# Substitutions in an antibody Fv designed against Protein B2

Target, Protein B2: MNEVQKQLEETMKAAEALADALYHLNQAASREDSSVGCLMHMLVMPQLKAACDIRSQVEQLNNSYNHKPE

Starting Fv: VH: EVQLVQSGAEVKKPGASVKVSCKASGYTFTSYAMHWVRQAPGQGLEWIGYIYPGDGDTTYRRKFQGRVTMTADTSTSTVYMELSSLRSEDTAVYYCARLLYPHSPNSGFGYWGQGTLVTVSS VL: DVQVTQSPSSLSASVGDRVTITCRSSQSSKDKYKVKDNSWYLHKPGKAPQLLIYEFGHRASGVPDRFSGSGSGTDFTLTISSLQPEDFATYYCQQYEDDVWTFGQGTKVEIK

A model of the two together, with the target as the first chain:
């Protein structure tokens, strides 16, 4: 496995871990009915969307790099 | 390459049980839940439940609670779904399916088995 | 359980048309801070469903860019910008909430 493949795999795992953590934070925020819950949601939502965007882009790069061309 | 291969079609009488298998390959079997979804003739898709093969944790849609049992055999990378007390409305194509990403419930079912037709008739 | 309703239930369109399918889910007031999202599937008779759109409107691998998803909260939309002959199928939206995955009733798209 070359260095690019290693970097893609490591980046994919990091993106998955980040998305997983942010889903957990959002779950915790949704249990709060206070102003703390609202603030947590406002802070977490953009980060979760960004993490999911990164994961999707890394997956597309990984597929293009490691799969046969059309 | 992720592949989900299901057992063949079944014909059953009302009151019987059916057990459908789904053999997984191309990924770490214990890291992803296996879901089951069915489609009755002329009807839409209906989620049944899931099993996590790693610890055997299951969740079933309330409608199926008490009639469905899911099990996993990690030595063969195979999940089983058993539906008991069959009725004619259980006639459907049954699919196993996996989400794109672990622990990301909105990632969608990206991988599907070929489907198993279960026919319940008297 | 969450109720998921698609509109329309069926439609007929010509090749090249822009097609829009909507998906609406039920909501309680306690859910205002939860992430709400959906996914879209294409299903043809005799074949397994095919994931088209997931997580915040991302296209699944190999899905043409004429398919797009948008929306938030309880209202989501699948758009096919220029309908092709191979797009004749039944389309399903699907929503996750509280460890339950719920599909809409489906929208049958027929090519004129």
């Amino acid at each position: 496995m070359n260095e690019v493949q290693k970097q893609l795999e490591e980046t994919m795992k990091a993106a998955e871990a980040l998305a997983d953590a942010l889903y957990h934070l959002n779950q915790a925020a949704s249990r709060e009915d206070s102003s703390v819950g609202c603030l947590m949601h406002m802070l977490v939502m953009p980060q979760l969307k960004a993490a999911c965007d990164i994961r999707s882009q890394v997956e597309q790069l990984n597929n293009s790099y490691n799969h046969k061309p059309e | 390459e992720v592949q989900l291969v299901q057992s063949g079609a079944e014909v059953k009488k009302p009151g019987a049980s059916v057990k459908v298998s789904c053999k997984a390959s191309g990924y770490t079997f214990t890291s992803y839940a296996m879901h089951w979804v069915r489609q009755a003739p002329g009807q839409g898709l209906e989620w049944i439940g899931y099993i996590y093969p790693g610890d055997g944790d299951t969740t079933y849609r309330r409608k199926f609670q008490g009639r469905v049992t899911m099990t996993a055999d990690t030595s063969t990378s195979t999940v089983y779904m058993e539906l008991s007390s069959l009725r004619s409305e259980d006639t459907a194509v049954y699919y196993c399916a996996r989400l794109l990403y672990p622990h990301s419930p909105n990632s969608g079912f990206g991988y599907w088995g070929q489907g198993t037709l279960v026919t319940v008739s008297s | 359980d969450v109720q998921v309703t698609q509109s329309p239930s069926s439609l007929s369109a010509s090749v090249g048309d822009r097609v829009t399918i909507t998906c609406r889910s039920s909501q309680s007031s306690k859910d205002k801070y939860k992430v709400k999202d959906n996914s879209w599937y294409l299903h043809k008779p005799g074949k397994a469903p095919q994931l088209l759109i997931y997580e915040f409107g991302h296209r699944a691998s190999g899905v043409p860019d004429r398919f797009s998803g948008s929306g938030s909260g309880t209202d989501f939309t699948l758009t096919i910008s220029s309908l092709q002959p191979e797009d004749f199928a039944t389309y399903y939206c699907q929503q996750y909430e509280d460890d339950v995955w719920t599909f809409g009733q489906g929208t049958k798209v027929e090519i004129k």

The site spans two largely helical stretches of the target, Met12 to Gln27 and Gly37 to Asn63, and the loop residues Ser30 to Ser34 between them. Binder residues carry H: (heavy chain) or L: (light chain), target residues have no prefix, and numbering is sequential along each chain. None of these binders has been made or tested; all structures and binding effects are computed.

## H:S104D/L:F56N/L:S61T

The starting design has no reliable pose, so H:Ser104 in CDR-H3 and L:Phe56 and L:Ser61 in CDR-L2 have no assignable contacts. Once these substitutions are introduced, the predicted interaction with the target weakens. The mutant also lacks a clear pose, so contacts cannot explain the drop.

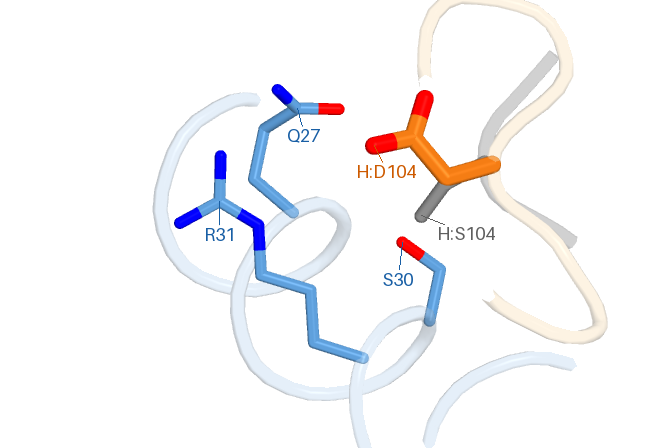
H:S104D near Gln27, Ser30 and Arg31, with the old binder laid onto the new pose (old side chain gray, new one orange, target residues blue). Each close-up shows one of several predicted models, with close polar atoms joined by dashes; some don't hold up in repeat predictions, and the text doesn't count them.

## H:Y101F/L:K34I/L:V35I

H:Tyr101 in CDR-H3 loses its hydroxyl, while L:Lys34 and L:Val35 in CDR-L1 become isoleucine. Predicted affinity stays about the same. The added hydrophobicity yields no settled pose, and the starting design remains the running best.

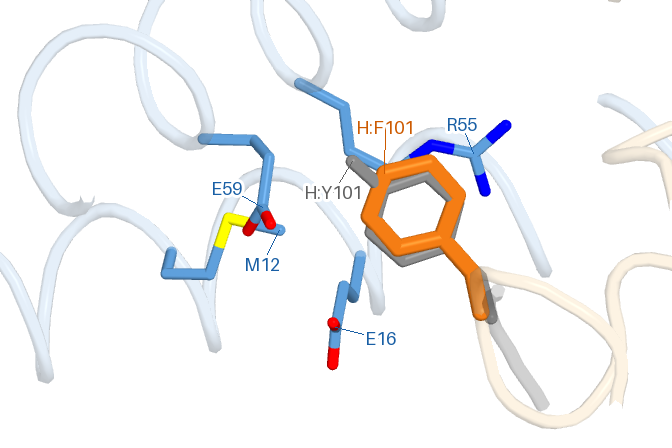
H:Y101F with Met12, Glu16, Arg55 and Glu59.

## H:Y101F/L:V35I/L:S61L

Two of those substitutions recur, now with L:Lys34 retained and leucine replacing L:Ser61. Binding is expected to increase, and this mutant becomes the running best.

A defined pose emerges. H:Phe101 lies against Met12, Glu16, Arg55 and Glu59. L:Ile35 meets Asn26, Met45 and Leu48, with a backbone hydrogen bond to Asn26. L:Leu61 rests on Glu59, Gln60 and Asn63, probably covering their side-chain carbons as serine cannot. Comparison with the previous mutant points to L:Leu61, the retained lysine, or both.

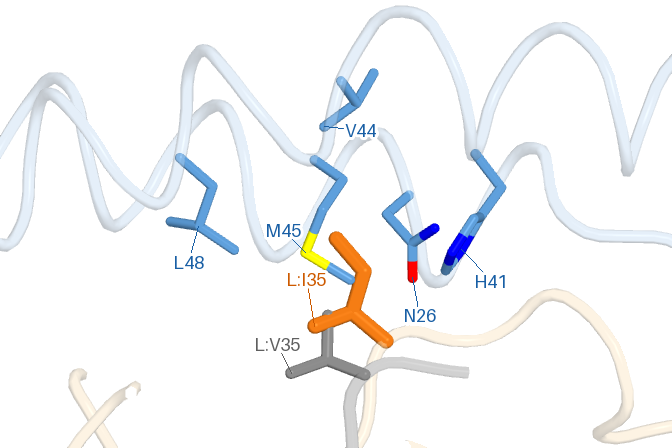
L:V35I with Asn26, Met45 and Leu48.

## H:L100R/H:F101Y/L:H58Y

H:Leu100 has no consistent target contact, H:Phe101 touches the patch around Met12, and L:His58 in CDR-L2 meets Cys52 and Ser56 and hydrogen-bonds to Asp53. For this mutant, modelled binding gets worse. The pose becomes uncertain, perhaps because arginine disturbs the base of CDR-H3 or tyrosine cannot reproduce the histidine's bond.

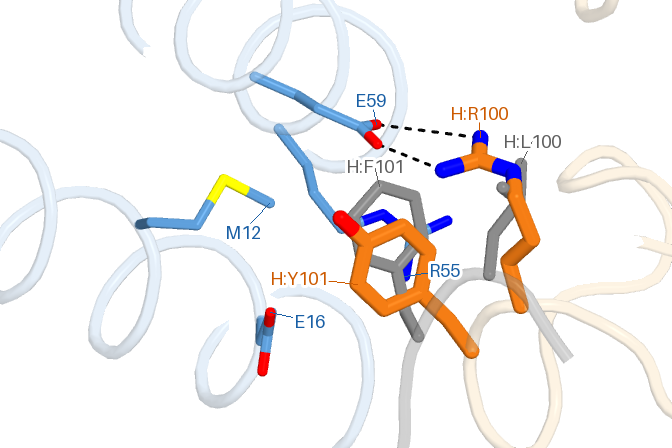
H:L100R/H:F101Y with Met12, Glu16, Arg55 and Glu59.

## H:F101L/L:Y54I/L:F56L/L:L61I

Alongside changes at H:Phe101 and L:Leu61, aliphatic residues replace framework L:Tyr54, which hydrogen-bonds to Ser56, and L:Phe56, which covers Met45, Leu48, Lys49 and Cys52. Predicted binding is far worse than that of the running best. No reliable pose remains. Losing the broad aromatic faces and the tyrosine hydroxyl plausibly loosens the fit along this helix.

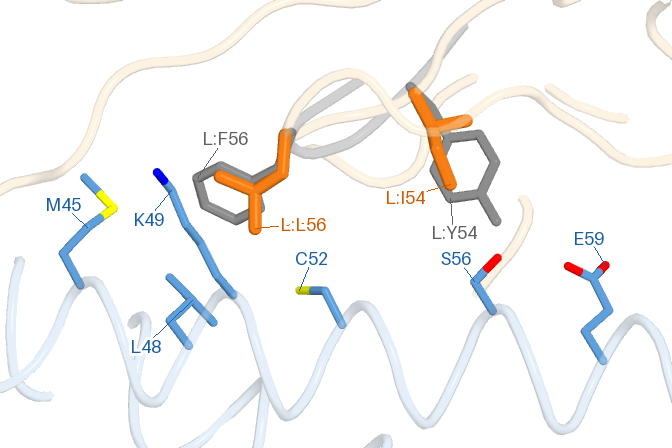
L:Y54I/L:F56L laid onto the earlier pose, near Met45, Leu48, Cys52 and Ser56.

## H:F101L/H:H103L/H:P105E

Within CDR-H3, H:Phe101 reaches Met12 and Arg55, H:His103 touches Asp20, and H:Pro105 sits against Tyr23. Once all three are replaced, the computed interaction weakens. The Fv is no longer clearly placed; a glutamate near the acidic Asp20 is one possible cause.

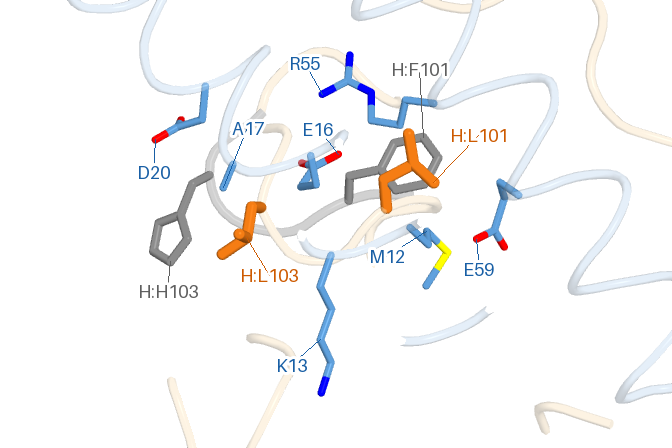
H:F101L/H:H103L with Met12, Glu16, Asp20 and Arg55.

## H:F101Q/H:N106S/L:S29T/L:Y96I

Polar glutamine replaces the H:Phe101 ring beside Met12. H:Asn106 and CDR-L3's L:Tyr96 only graze Tyr23, and L:Ser29 has no stable contact. Predicted affinity goes down. The pose is unresolved, and the loss of either aromatic ring could contribute.

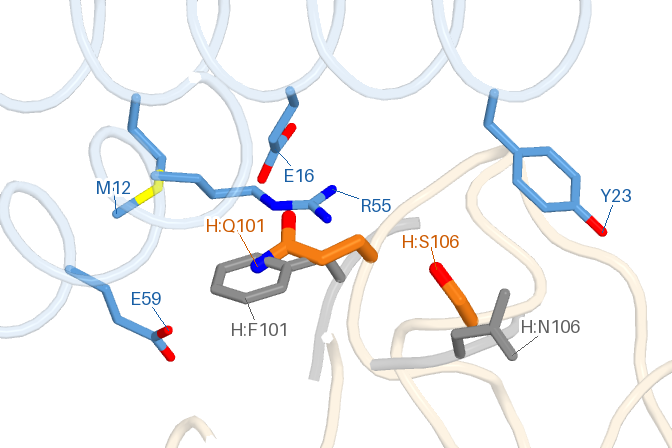
H:F101Q/H:N106S with Met12, Glu16, Tyr23 and Arg55.

## H:F101V/L:K32I/L:Y33F

H:Phe101 shrinks to valine. In CDR-L1, L:Lys32 brushes Asp33, while L:Tyr33 lies on Gly37, Cys38 and His41 and makes backbone hydrogen bonds to Asn26 and His41. Binding is expected to decrease sharply relative to the running best. No dependable pose results. Phenylalanine could in principle keep those backbone bonds, so valine's short reach is a reasonable suspect, though its effect is not isolated.

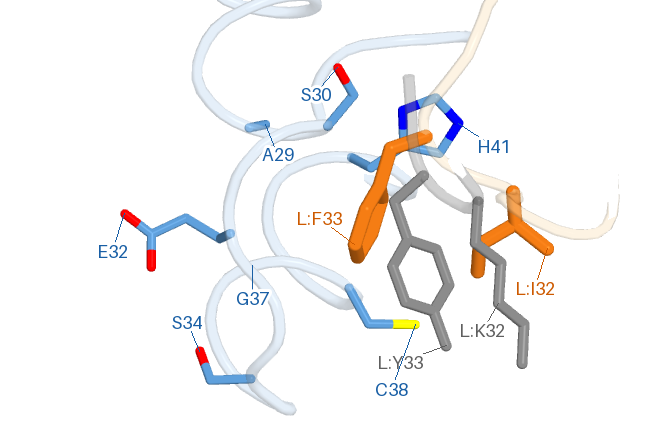
L:K32I/L:Y33F with Glu32, Gly37, Cys38 and His41.

## H:P102R/L:K34L/L:H58L

H:Pro102 contacts Glu16, L:Lys34 runs along Gln27 and Ser30, and L:His58 bonds to Asp53. With this combination, predicted binding gets worse, and the pose loses definition. Leucine's side chain cannot hydrogen-bond to Asp53, and removing proline may make CDR-H3 too flexible.

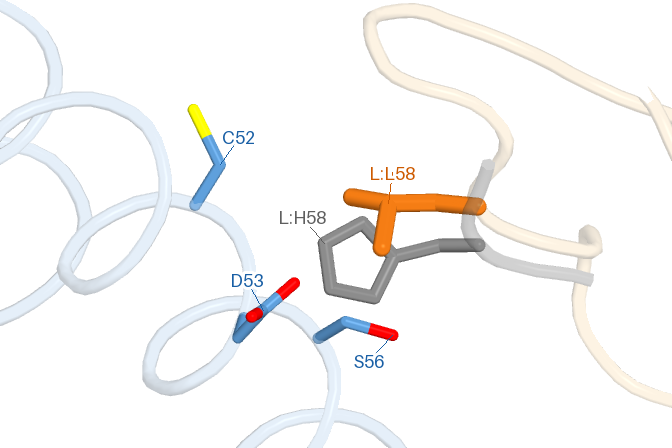
L:H58L with Cys52, Asp53 and Ser56.

## H:F101V/H:P102N/L:K30A/L:L61G

H:Phe101 and H:Pro102 both touch Glu16, L:Leu61 covers Glu59, Gln60 and Asn63, and L:Lys30 has no regular partner on the target. Computed binding is much worse than that of the running best. The mutant has no settled placement, probably because valine and glycine remove neighboring packing around Glu59.

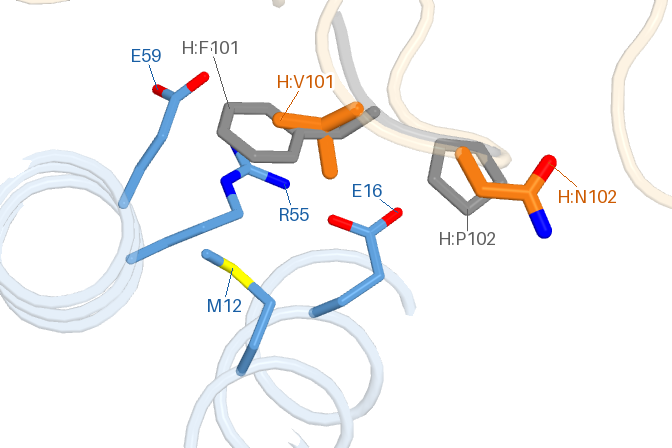
H:F101V/H:P102N laid onto the earlier pose, near Met12, Glu16, Arg55 and Glu59.

## H:F101Y/H:P105F/L:K34L/L:D37L

H:Phe101 touches Met12, Glu16, Arg55 and Glu59, H:Pro105 only Tyr23, and L:Lys34 Gln27 and Ser30. L:Asp37 makes no lasting contact. Once these substitutions are introduced, the predicted interaction strengthens, and all four are carried forward.

H:Phe105 spans Ala19, Asp20, Tyr23 and Cys52, bridging both helical stretches. H:Tyr101 gives up Met12 but hydrogen-bonds to Glu59. Nearby, H:Ser104 switches its hydrogen bonding from Arg55 to Asp20, and H:His103 picks up Arg55. In the light chain, L:Leu34 touches only Gln27, L:Leu37 stays unengaged, L:Ile35 loses its bond to Asn26, and L:His58 no longer packs against Asp53. The gain therefore seems to come from CDR-H3, although no single substitution can be credited.

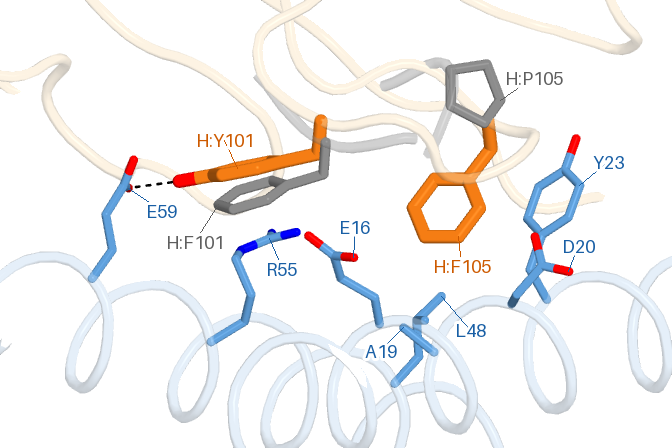
H:F101Y/H:P105F with Ala19, Asp20, Tyr23, Arg55 and Glu59.

## L:L34F/L:F56I/L:Y96F

L:Leu34 touches Gln27, L:Phe56 covers the patch from Met45 to Cys52, and L:Tyr96 now rests against Tyr23. Predicted affinity goes down steeply. No clear pose survives. Branched isoleucine may fit that largely nonpolar patch less well than a flat ring does.

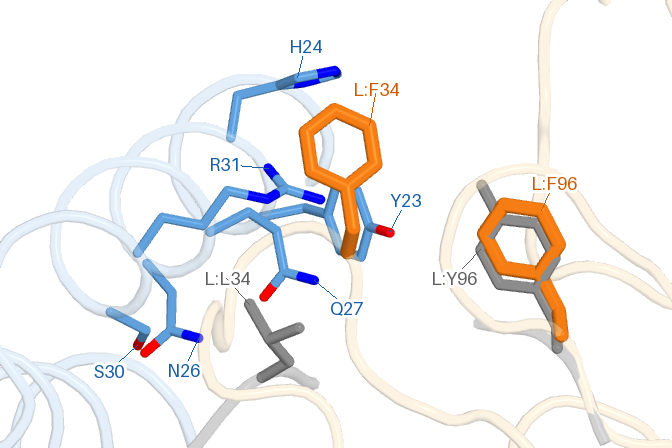
L:L34F/L:Y96F laid onto the earlier pose, near Tyr23, Gln27 and Ser30.

## H:F105M/L:L34Y/L:F56L/L:D98E

H:Phe105 and L:Phe56 both reach Cys52, L:Leu34 meets Gln27, and L:Asp98 in CDR-L3 forms a salt bridge with Arg31. Binding is expected to fall far below that of the running best. The pose is again uncertain. Glutamate preserves the charge, so the missing phenylalanine rings seem the likelier cause.

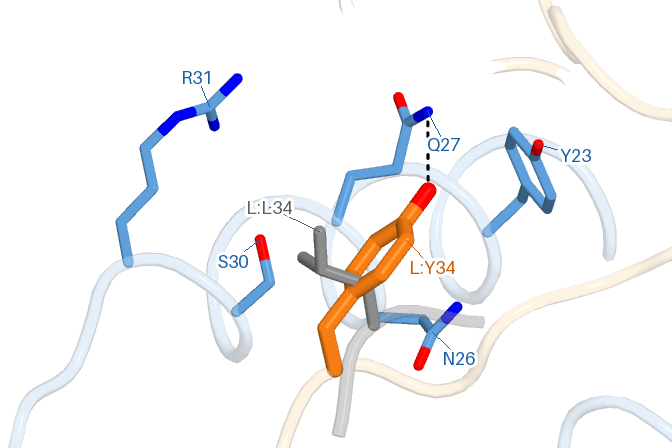
L:L34Y with Asn26, Gln27, Ser30 and Arg31.

## H:H103S/L:D31S/L:L34R

H:His103 touches Glu16 and bonds to Arg55, L:Asp31 in CDR-L1 has no persistent contact, and L:Leu34 meets only Gln27. Here, modelled binding gets better, and the mutant becomes the running best.

H:Ser103 hydrogen-bonds to Glu16 through both side chain and backbone. L:Ser31 settles against Glu32 and Asp33 and bonds to Asp33, as does the backbone of L:Lys32. L:Arg34 lies along Gln27 and Ser30 and bonds to their backbone, while L:Asp98 trades its Arg31 salt bridge for a hydrogen bond to Gln27. Removing a negative charge probably lets CDR-L1 approach the acidic loop, but all three substitutions may contribute.

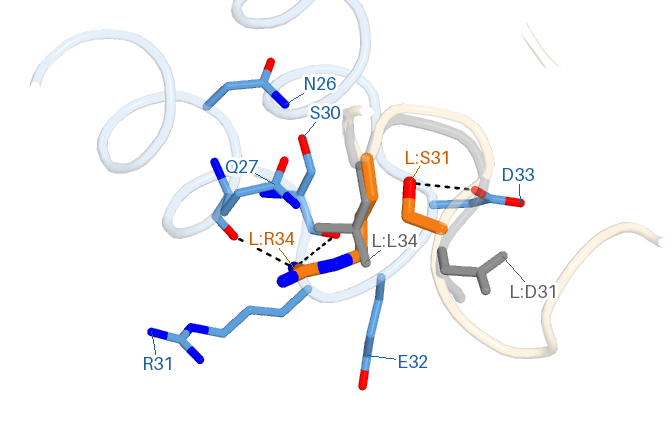
L:D31S/L:L34R with Gln27, Ser30, Glu32 and Asp33.

## L:S31D/L:R34K/L:I35V

Three CDR-L1 positions revert to their starting residues. L:Ser31 bonds to Asp33, L:Arg34 holds the backbone of Gln27 and Ser30, and L:Ile35 contacts Tyr23, Asn26, Met45 and Leu48. Predicted binding is worse than that of the running best.

L:Asp31 disengages, and L:Lys34 puts its positive charge near Arg31 without making arginine's bonds. The hydrogen bonds from L:Lys32 and L:Asp98 disappear and H:Phe105 leaves Asp20, although L:Tyr33 gains Ser30. L:Val35 keeps isoleucine's contacts, which suggests that the other two substitutions matter more.

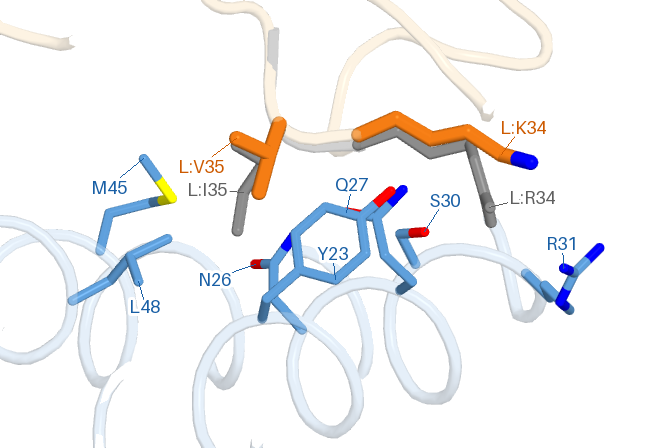
L:R34K/L:I35V with Gln27, Arg31, Met45 and Leu48.

## H:F105S/L:F56R/L:Y96T

H:Phe105 bridges the helices, L:Phe56 covers Met45, Leu48, Lys49 and Cys52, and L:Tyr96 both touches and hydrogen-bonds to Tyr23. Once these rings are replaced, the predicted interaction weakens greatly. The Fv has no reliable pose. Serine and threonine probably leave gaps around Tyr23, while arginine would bring charge onto a nonpolar patch beside Lys49.

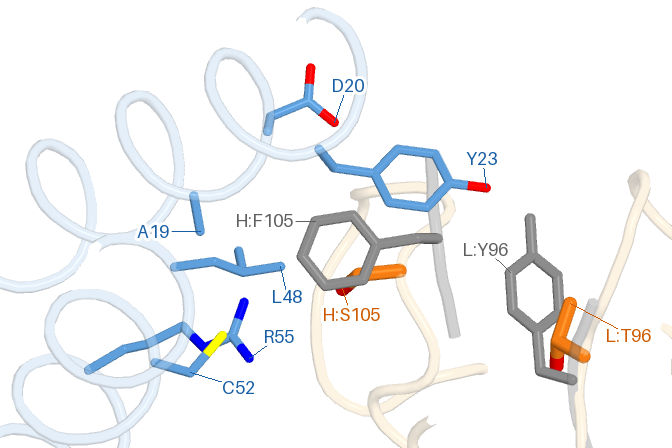
H:F105S/L:Y96T laid onto the earlier pose, near Ala19, Asp20, Tyr23 and Cys52.

## The resulting design

The best design overall is H:H103S/H:P105F/L:D31S/L:K34R/L:V35I/L:D37L/L:S61L. It is predicted to bind far better than the starting Fv, with moderate confidence in the modelled interface.

Final Fv: VH: EVQLVQSGAEVKKPGASVKVSCKASGYTFTSYAMHWVRQAPGQGLEWIGYIYPGDGDTTYRRKFQGRVTMTADTSTSTVYMELSSLRSEDTAVYYCARLLYPSSFNSGFGYWGQGTLVTVSS VL: DVQVTQSPSSLSASVGDRVTITCRSSQSSKSKYRIKLNSWYLHKPGKAPQLLIYEFGHRALGVPDRFSGSGSGTDFTLTISSLQPEDFATYYCQQYEDDVWTFGQGTKVEIK

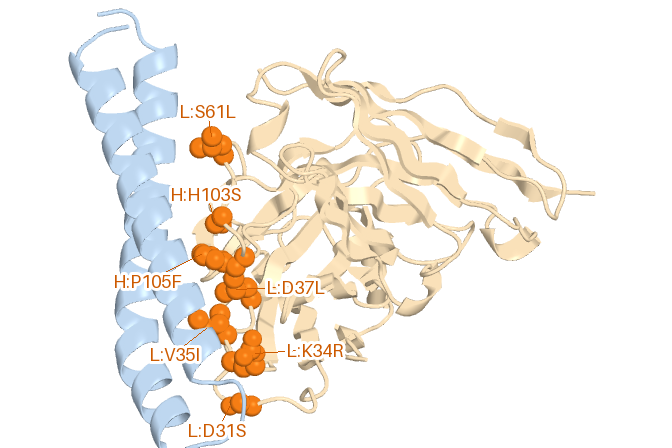
The final complex, with the target pale blue, the binder pale orange and side chains that differ from the start as orange spheres.

## What Protein B2 wants from a binder

The predictions favor a hydrophobic center with aromatic rings: H:Phe105 between Tyr23 and Cys52, L:Phe56 and aliphatic L:Ile35 on Met45 and Leu48, and L:Tyr96 against Tyr23. Further out, L:Tyr33 covers His41, L:Leu61 lies along Glu59 to Asn63, and H:Tyr101 meets Arg55. Phenylalanine also serves at that last position.

Around this center, they favor hydrogen-bond donors. Small, neutral H:Ser103, H:Ser104 and L:Ser31 pair with Glu16, Asp20 and Asp33, respectively. L:His58 pairs with Asp53, and L:Arg34 reaches the backbone of Gln27 and Ser30. Acidic residues fit where they have a partner, as L:Glu55 does in its salt bridge with Arg55.

The predictions disfavor negative charge facing Asp20 or the Glu32 and Asp33 loop, and they disfavor replacing interface rings, even with other hydrophobic side chains. Every mutant that loses L:Phe56, or the ring at heavy position 101 or 105, fares worse. Because substitutions always come in groups, these recurring patterns are firmer guides than any single attribution.